# Designing a nanobody against a bacterial P-II family nitrogen regulator

Target sequence: MSKLKLVVIILNKEEFLDELLEGFLELDVRGATVIDSVGMGQLIANVPIFGGLRSLMSGARPYNKTILTVVDEEKIKPIIDVFEQICGCLDDPGSGLVFVLPVDYARGLQDKALS

Starting nanobody (both chains numbered sequentially): QVQLVESGGGLVRPGGSLRLSCAASGSSVSSYSMGWYRQAPGKQRELVARILRKGITDYADSVKGRFTISRDNAKNAVYLQMNSLKPEDTAVYYCNALDVGAGYVDYWGQGTQVTVSS

Folding the sequences together gives this model.
């Protein structure tokens, strides 16, 4: 049996989202869910140390994207390699975060376009 | 439809180098995810290297650092530079073109034999 994994990608540079998802399609990763998200560092950067800066920072907040995809274990390395070639080395500041969790059970994994 | 013809295989001693070529016709290699696969006797065909449409590369762990895939759109060809060859690299090497836009249709060449032995 192949082992299913949940790949979680925190994408700080949202301008790379379309290119990243296109690369995943070429790896036969046909489904992913993209969530608008905010990291703690982004929230702290938007909280003014002095109260007067709060009015200047009101409005749209900076966000990152969280990408969720359930894949066979053999696709993890290709996914990380694609991410780093597009978005930069994960060791570099601001590139993002990738982590992987086991999936004990899943249904609804079908050949379909990205949702 | 794309047609693929491999060349450059042969017999080489361990530690040697070979450069495989995949000549394409009927369609541009730039339209496909291109790859090299290999199959040793009694084993399943396995991915060696691929180059995605935007030039992103992916390598099997066993060849990373020794093999390099490249694409030349002007010559409509894909190459595999194989350095530091080992007896375990002995296999038939196949060129592959994957058309994601056509619903994941694969096109294969006929293969070229690579033999690494003393």

All structures and binding effects here are model predictions, and experiments might show something different.

## Candidate 1

Problem: What does p.Asp58Thr, in the nanobody's CDR2, do to the starting design?

Solution: Predicted affinity rises. Asp58 rests against target Pro78, close to the like charge of target Asp81. Threonine keeps the Pro78 contact while packing against Asp81 and hydrogen bonding to it, so repulsion probably gives way to attraction. This becomes the running best.

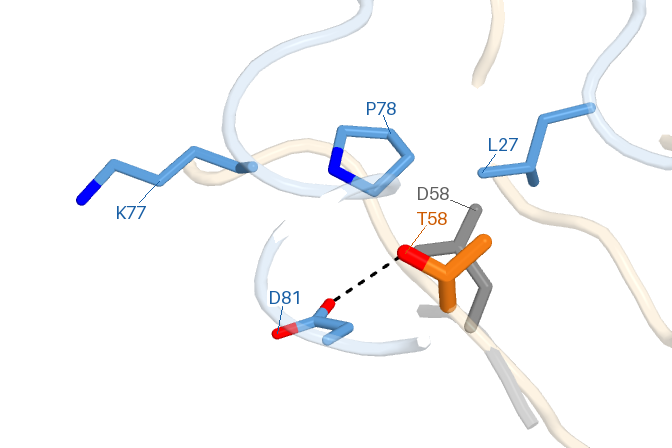
The p.Asp58Thr substitution, old side chain gray and new orange, with target Leu27, Lys77, Pro78 and Asp81 in blue. Each close-up shows one of several predicted models, with close polar atoms joined by dashes; the text counts only contacts that most of the models share.

## Candidate 2

Problem: How does p.Thr58Phe, at the same position, compare with the running best?

Solution: It ranks far lower, and no reliable binding pose emerges. Phenylalanine cannot reproduce the hydrogen bond to target Asp81, and its ring may crowd that helix. Thr58 stays.

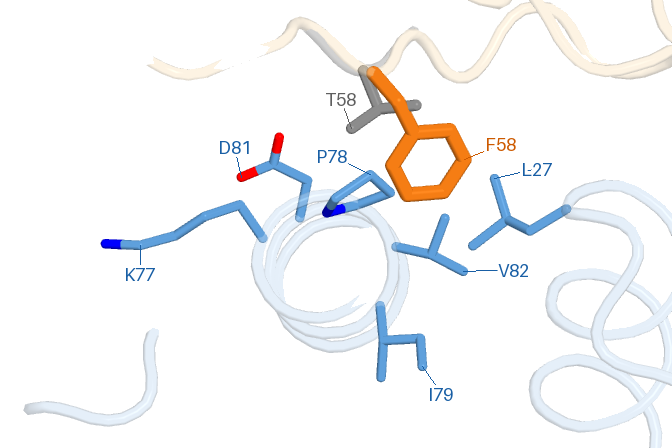
The p.Thr58Phe variant overlaid on the earlier pose, near target Lys77, Pro78, Asp81 and Val82.

## Candidate 3

Problem: What follows from p.Tyr104Trp in CDR3?

Solution: The substitution is predicted to be harmless, but no improvement. Like tyrosine, tryptophan hydrogen bonds to the backbone of target Leu25 and lies against Leu25, Asp28 and Arg30. Either ring seems able to do this job, and Tyr104 remains.

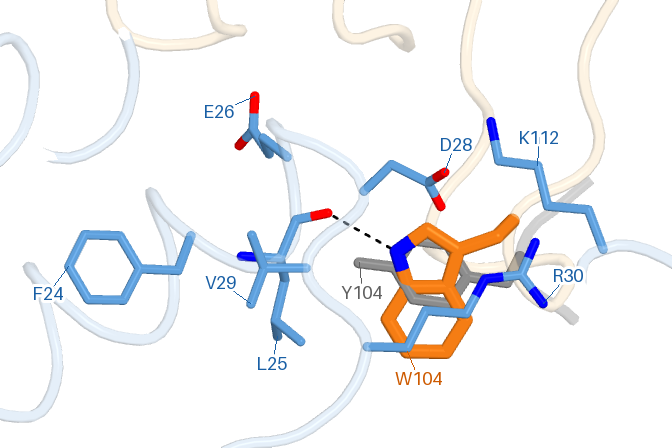
The p.Tyr104Trp substitution with target Leu25, Asp28 and Arg30.

## Candidate 4

Problem: How does p.Thr58Gly in CDR2 fare alongside p.Val100Leu in CDR3?

Solution: The pair comes out far behind in the prediction, with no trustworthy placement on the target. Glycine removes the side chain that holds target Pro78 and Asp81, while leucine adds bulk where Val100 meets target Leu25 and Glu26. Either could be responsible, and neither is kept.

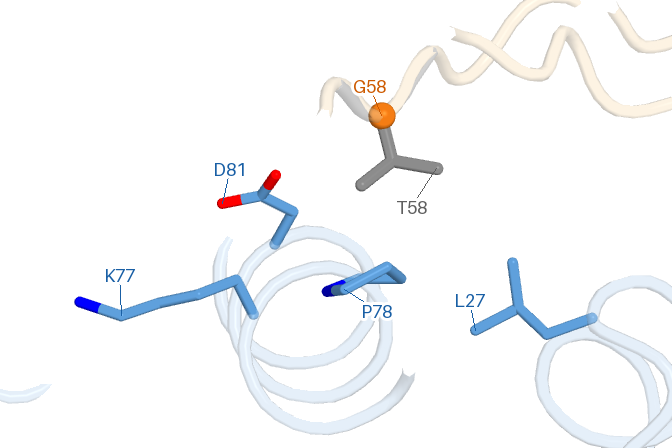
The p.Thr58Gly site overlaid on the earlier pose, near target Lys77, Pro78 and Asp81.

## Candidate 5

Problem: What happens when p.Arg53Gly in CDR2 accompanies p.Gly103Tyr in CDR3?

Solution: Predicted affinity falls. Gly53 retains the backbone hydrogen bond to target Glu26 but gives up arginine's salt bridge and packing there. Gly103 only grazes target Ser115, and tyrosine finds no lasting partner. The losses at Glu26 are a plausible cause, though the pairing leaves this unproven. Both are dropped.

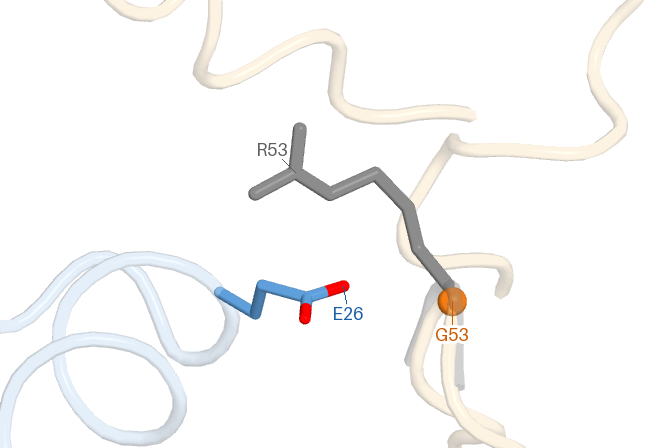
The p.Arg53Gly substitution with target Glu26.

## Candidate 6

Problem: Where does p.Tyr59Thr, in CDR2, rank?

Solution: It ranks higher and becomes the running best. Tyr59 only brushes target Asp81, whereas Thr59 forms a backbone hydrogen bond to target Lys77. The smaller side chain may let the main chain settle against the target, although binder Lys64 loses a salt bridge to Asp81.

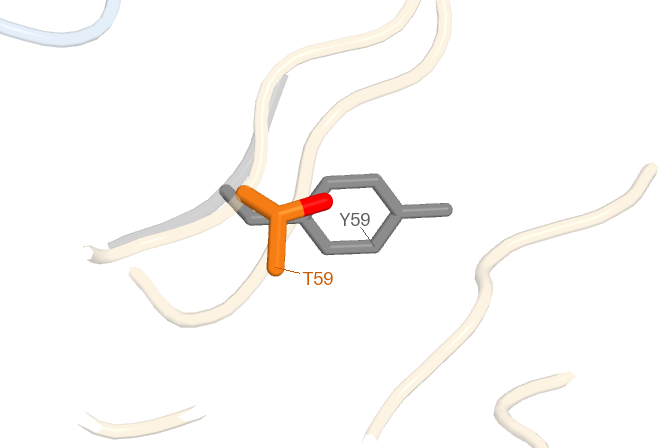
The p.Tyr59Thr substitution, with no target residue near enough to draw.

## Candidate 7

Problem: What is the joint effect of p.Ile56Lys and p.Thr57Tyr in CDR2 and p.Tyr104Phe in CDR3?

Solution: The set is predicted to be very harmful, and its pose is unresolved. Lysine brings charge to where Ile56 nestles against target Val82, Gln85 and Ile86. Tyrosine enlarges a residue whose backbone bonds to Gln85, and phenylalanine lacks the hydroxyl for bonding to target Leu25. Their effects cannot be separated, and the running best stands.

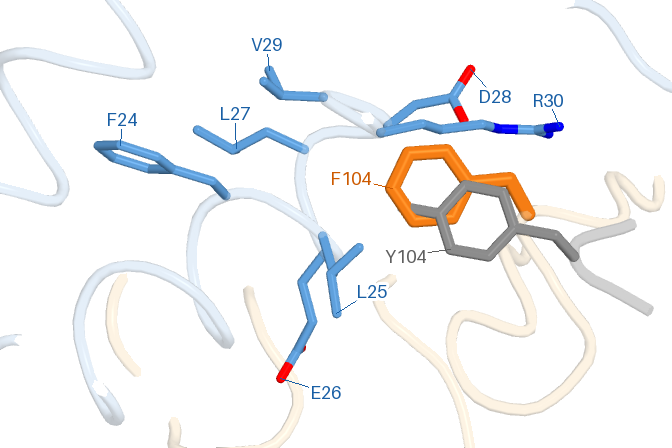
The p.Tyr104Phe site overlaid on the earlier pose, near target Leu25, Asp28 and Arg30.

## Candidate 8

Problem: How do p.Leu52Ile in CDR2 and p.Leu98Ile in CDR3 perform together?

Solution: Predicted affinity falls sharply. Ile52 keeps leucine's contact with target Glu26 but loses Gly23, while Ile98 keeps target Asp28 but loses Glu26. Binder Asp61 also loses its salt bridge to target Lys77. Isoleucine branches nearer the backbone, which may spoil the fit at one or both sites. Both leucines stay.

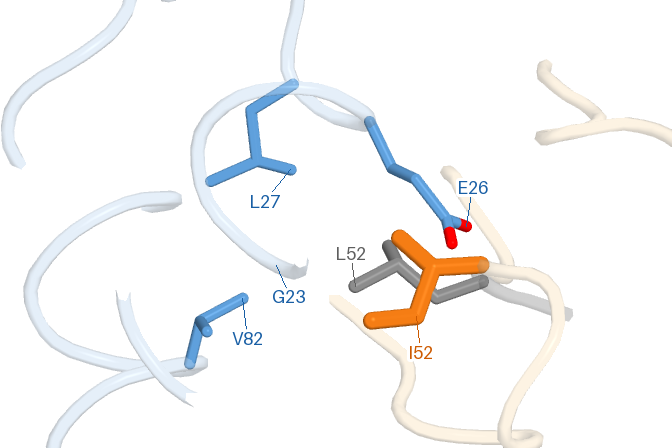
The p.Leu52Ile substitution with target Gly23, Glu26, Leu27 and Val82.

## Candidate 9

Problem: What comes of combining p.Arg50Thr in CDR2 with p.Leu98Phe and p.Tyr104Phe in CDR3?

Solution: This candidate ranks much lower and is discarded. Thr50 loses arginine's faint contact with target Glu26 and Leu27, while Phe98 preserves the packing on target Glu26 and Asp28. Phe104 keeps only target Arg30, losing Asp28 and the hydrogen bond and packing at Leu25. Binder Thr58 and Thr59 also lose their hydrogen bonds, suggesting a wider disturbance with no single identifiable cause.

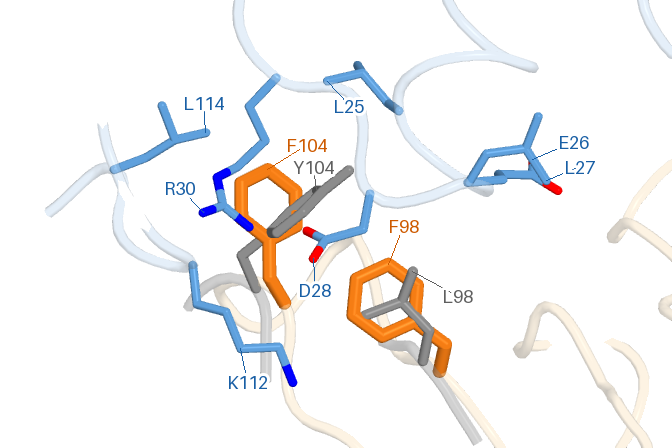
The p.Tyr104Phe and p.Leu98Phe substitutions with target Leu25, Glu26, Asp28 and Arg30.

## Candidate 10

Problem: What does p.Arg53His do in CDR2?

Solution: Predicted affinity holds about steady. Histidine keeps the backbone hydrogen bond and packing at target Glu26, and replaces the salt bridge with a hydrogen bond. A full positive charge therefore seems dispensable here. With nothing gained, Arg53 remains.

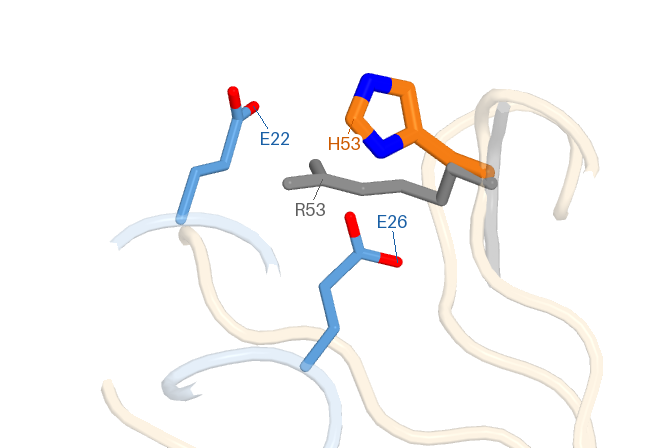
The p.Arg53His substitution with target Glu22 and Glu26.

## Candidate 11

Problem: How does p.Leu98Ile fare alone?

Solution: It ranks about level, so Leu98 stays. Leucine's packing on target Glu26 and Asp28 fades to glancing contacts with those residues and Leu25, apparently at little cost. This points to p.Leu52Ile, alone or through the combination, as the problem in candidate 8.

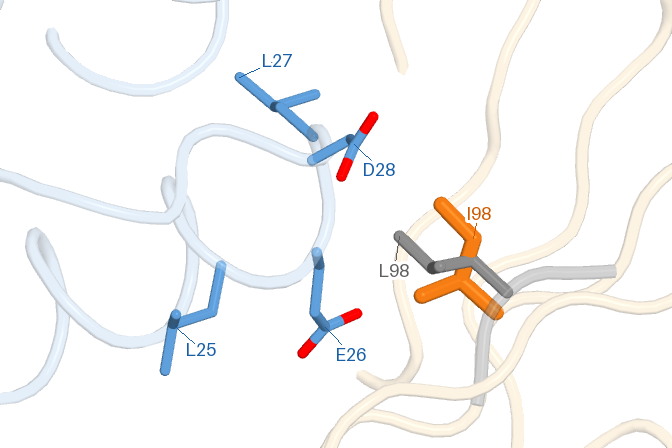
The p.Leu98Ile substitution with target Leu25, Glu26 and Asp28.

## Candidate 12

Problem: What is the effect of another ring in CDR2, through p.Arg53Tyr?

Solution: It is predicted to be harmful and is not kept. Tyrosine preserves the backbone hydrogen bond and packing at target Glu26 but, unlike histidine, forms nothing in place of the salt bridge. Position 53 appears to need both packing and a polar side-chain interaction with Glu26.

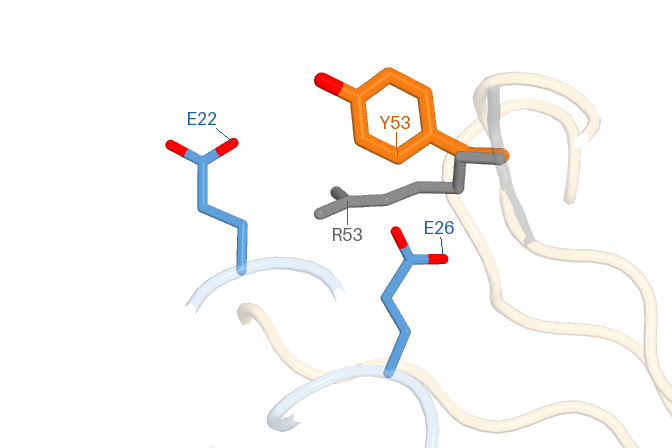
The p.Arg53Tyr substitution with target Glu22 and Glu26.

## Candidate 13

Problem: How does p.Ile56Met in CDR2 fare with p.Tyr104Lys in CDR3?

Solution: The pair comes out ahead in the prediction and becomes the running best. Met56 keeps target Gln85 and Ile86 but loses Val82. Lys104 retains only the packing against target Arg30, giving up Leu25 and Asp28. These contacts do not explain the gain. A positive charge near acidic Asp28 might help, but neither substitution can be credited alone.

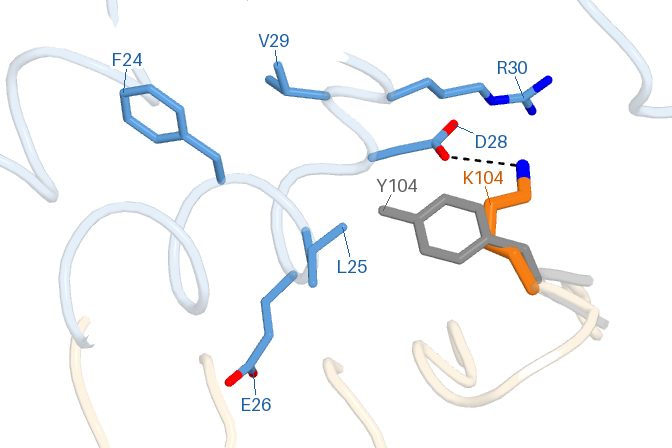
The p.Tyr104Lys substitution with target Leu25, Asp28, Val29 and Arg30.

## Candidate 14

Problem: What do p.Arg53Ile and p.Thr58His do together in CDR2?

Solution: The candidate ranks lower, and both are dropped. Ile53 still lies against target Glu26 but forfeits arginine's salt bridges to Glu22 and Glu26. His58 keeps the hydrogen bond to target Asp81 while its packing shifts from Asp81 to Lys77, and binder Thr59 loses its backbone bond to Lys77. Either site could contribute.

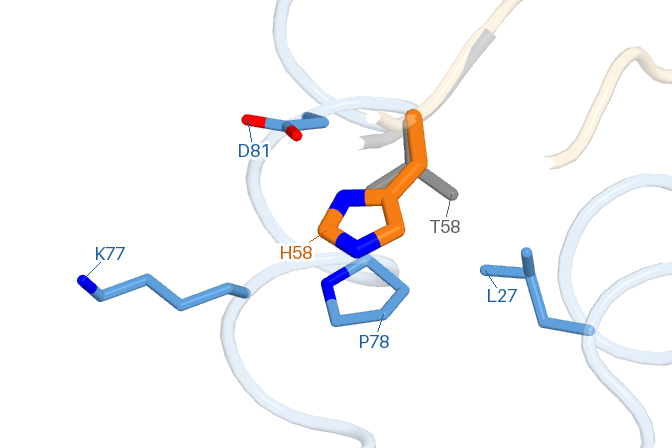
The p.Thr58His substitution with target Lys77, Pro78 and Asp81.

## Candidate 15

Problem: What results from p.Thr57Asp in CDR2 plus p.Gly101Asn and p.Asp106Ala in CDR3?

Solution: Predicted affinity rises, making this the running best. Asp57 keeps the backbone hydrogen bond to target Gln85, and position 101 has no stable contact before or after. Ala106 skims target Ala113 and Leu114, where aspartate had no steady partner. Binder Leu98 and Trp108 now pack against Leu114, and Lys104 hydrogen bonds to the backbone of target Val29. Removing the charge at 106 may let the target's nonpolar tail approach, but only the whole set is tested.

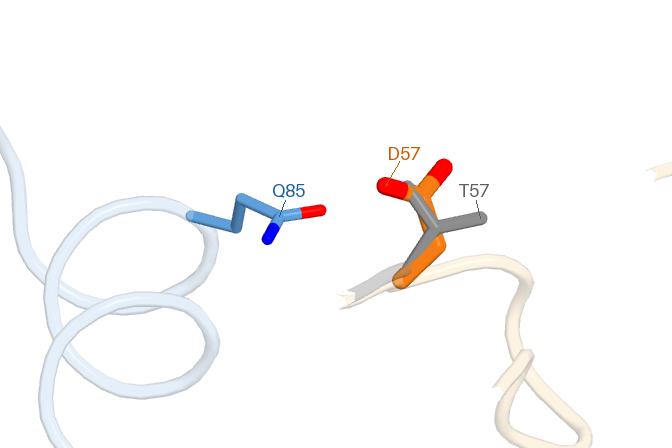
The p.Thr57Asp substitution with target Gln85.

## Candidate 16

Problem: How does p.Arg53Ser in CDR2 combine with p.Leu98Thr and p.Lys104Gln in CDR3?

Solution: Predicted affinity falls steeply, so none is kept. Ser53 hydrogen bonds to target Glu26 but lacks arginine's packing and salt bridges. Thr98 loses target Glu26, Asp28 and Leu114, and binder Trp108 also leaves Leu114. Gln104 trades lysine's salt bridge to Asp28 and bond to Val29 for a hydrogen bond to the backbone of target Leu25. The losses probably add up.

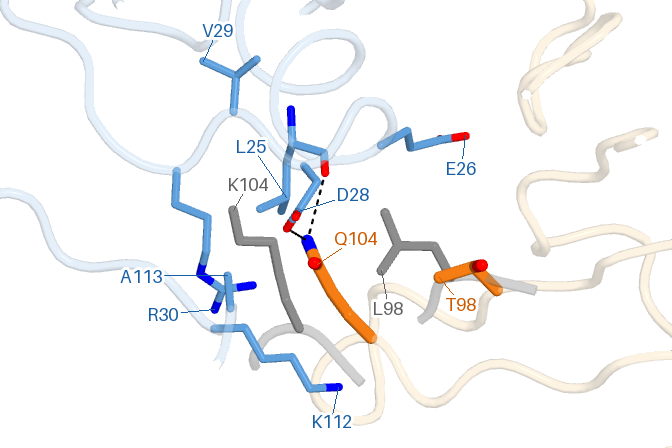
The p.Lys104Gln and p.Leu98Thr substitutions with target Leu25, Glu26, Asp28 and Val29.

## Candidate 17

Problem: What does p.Arg50Pro do at the start of CDR2?

Solution: It comes out far behind in the prediction, with no dependable pose. Arg50 rests against target Leu27 in the running best. Proline is shorter, restricts the backbone and lacks an amide hydrogen, so it may distort the strand supporting CDR2. Arg50 stays.

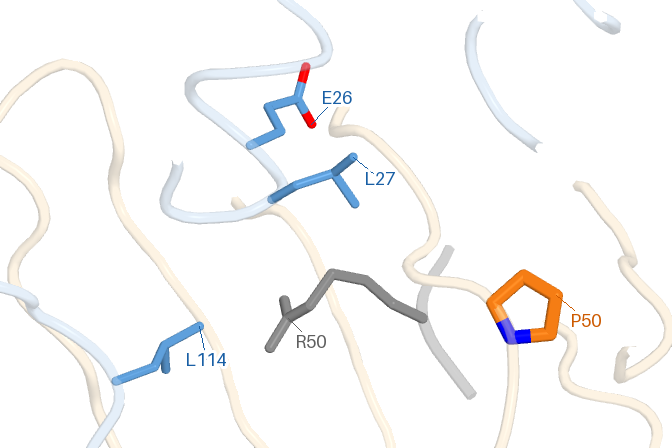
The p.Arg50Pro variant overlaid on the earlier pose, near target Glu26, Leu27 and Leu114.

## Candidate 18

Problem: How do p.Arg50Asn and p.Asp57Glu fare together in CDR2?

Solution: They rank lower and are not kept. Asn50 still meets target Leu27, and Glu57 retains the backbone bond to target Gln85. Elsewhere, binder Leu52 loses target Val82 and Thr58 loses its hydrogen bond to target Asp81, while binder Leu47 and Thr59 gain backbone bonds to target Glu74 and Asp81, respectively. The interface may have shifted unfavorably.

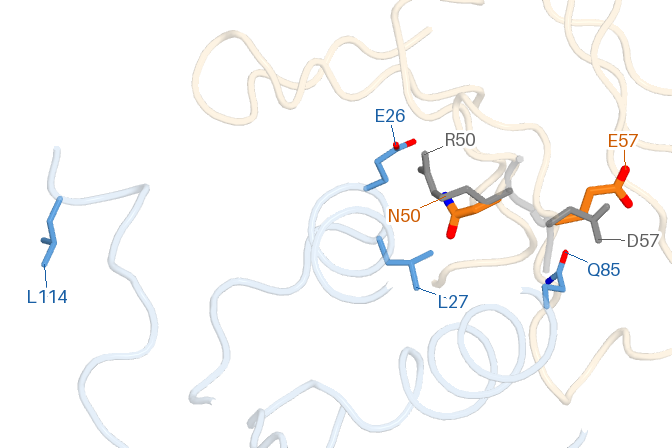
The p.Arg50Asn and p.Asp57Glu substitutions with target Glu26, Leu27, Gln85 and Leu114.

## The final design

Candidate 15 is the overall best, ranking far higher than the start with a confidently predicted interface. It carries p.Ile56Met, p.Thr57Asp, p.Asp58Thr, p.Tyr59Thr, p.Gly101Asn, p.Tyr104Lys and p.Asp106Ala.

Final sequence: QVQLVESGGGLVRPGGSLRLSCAASGSSVSSYSMGWYRQAPGKQRELVARILRKGMDTTADSVKGRFTISRDNAKNAVYLQMNSLKPEDTAVYYCNALDVNAGKVAYWGQGTQVTVSS

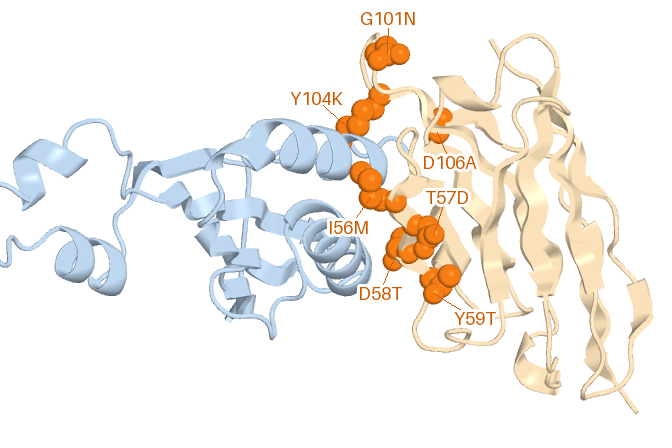
The final complex, target pale blue and binder pale orange, with side chains that differ from the start as orange spheres.

## What this target wants

Around target Glu26, the predictions favor a residue at binder position 53 that both packs and bonds through its side chain: arginine, or about equally histidine. Binder Ser33, Leu52 and Val100 surround this glutamate, with Arg50 against neighboring Leu27.

Along the target helix from Lys77 to Ile86, they favor small, neutral, hydrogen-bonding threonine at 58 and threonine over tyrosine at 59. Nonpolar Met56, the backbone of residue 57 and the Asp61 salt bridge complete this edge.

At target Asp28 and Leu114, the best design uses positive Lys104 and nonpolar Leu98 and Trp108, with uncharged Ala106 nearby, although these contacts arise from grouped substitutions.

The predictions argue against aspartate or phenylalanine at 58, tyrosine at 53, proline at 50 and probably isoleucine at 52.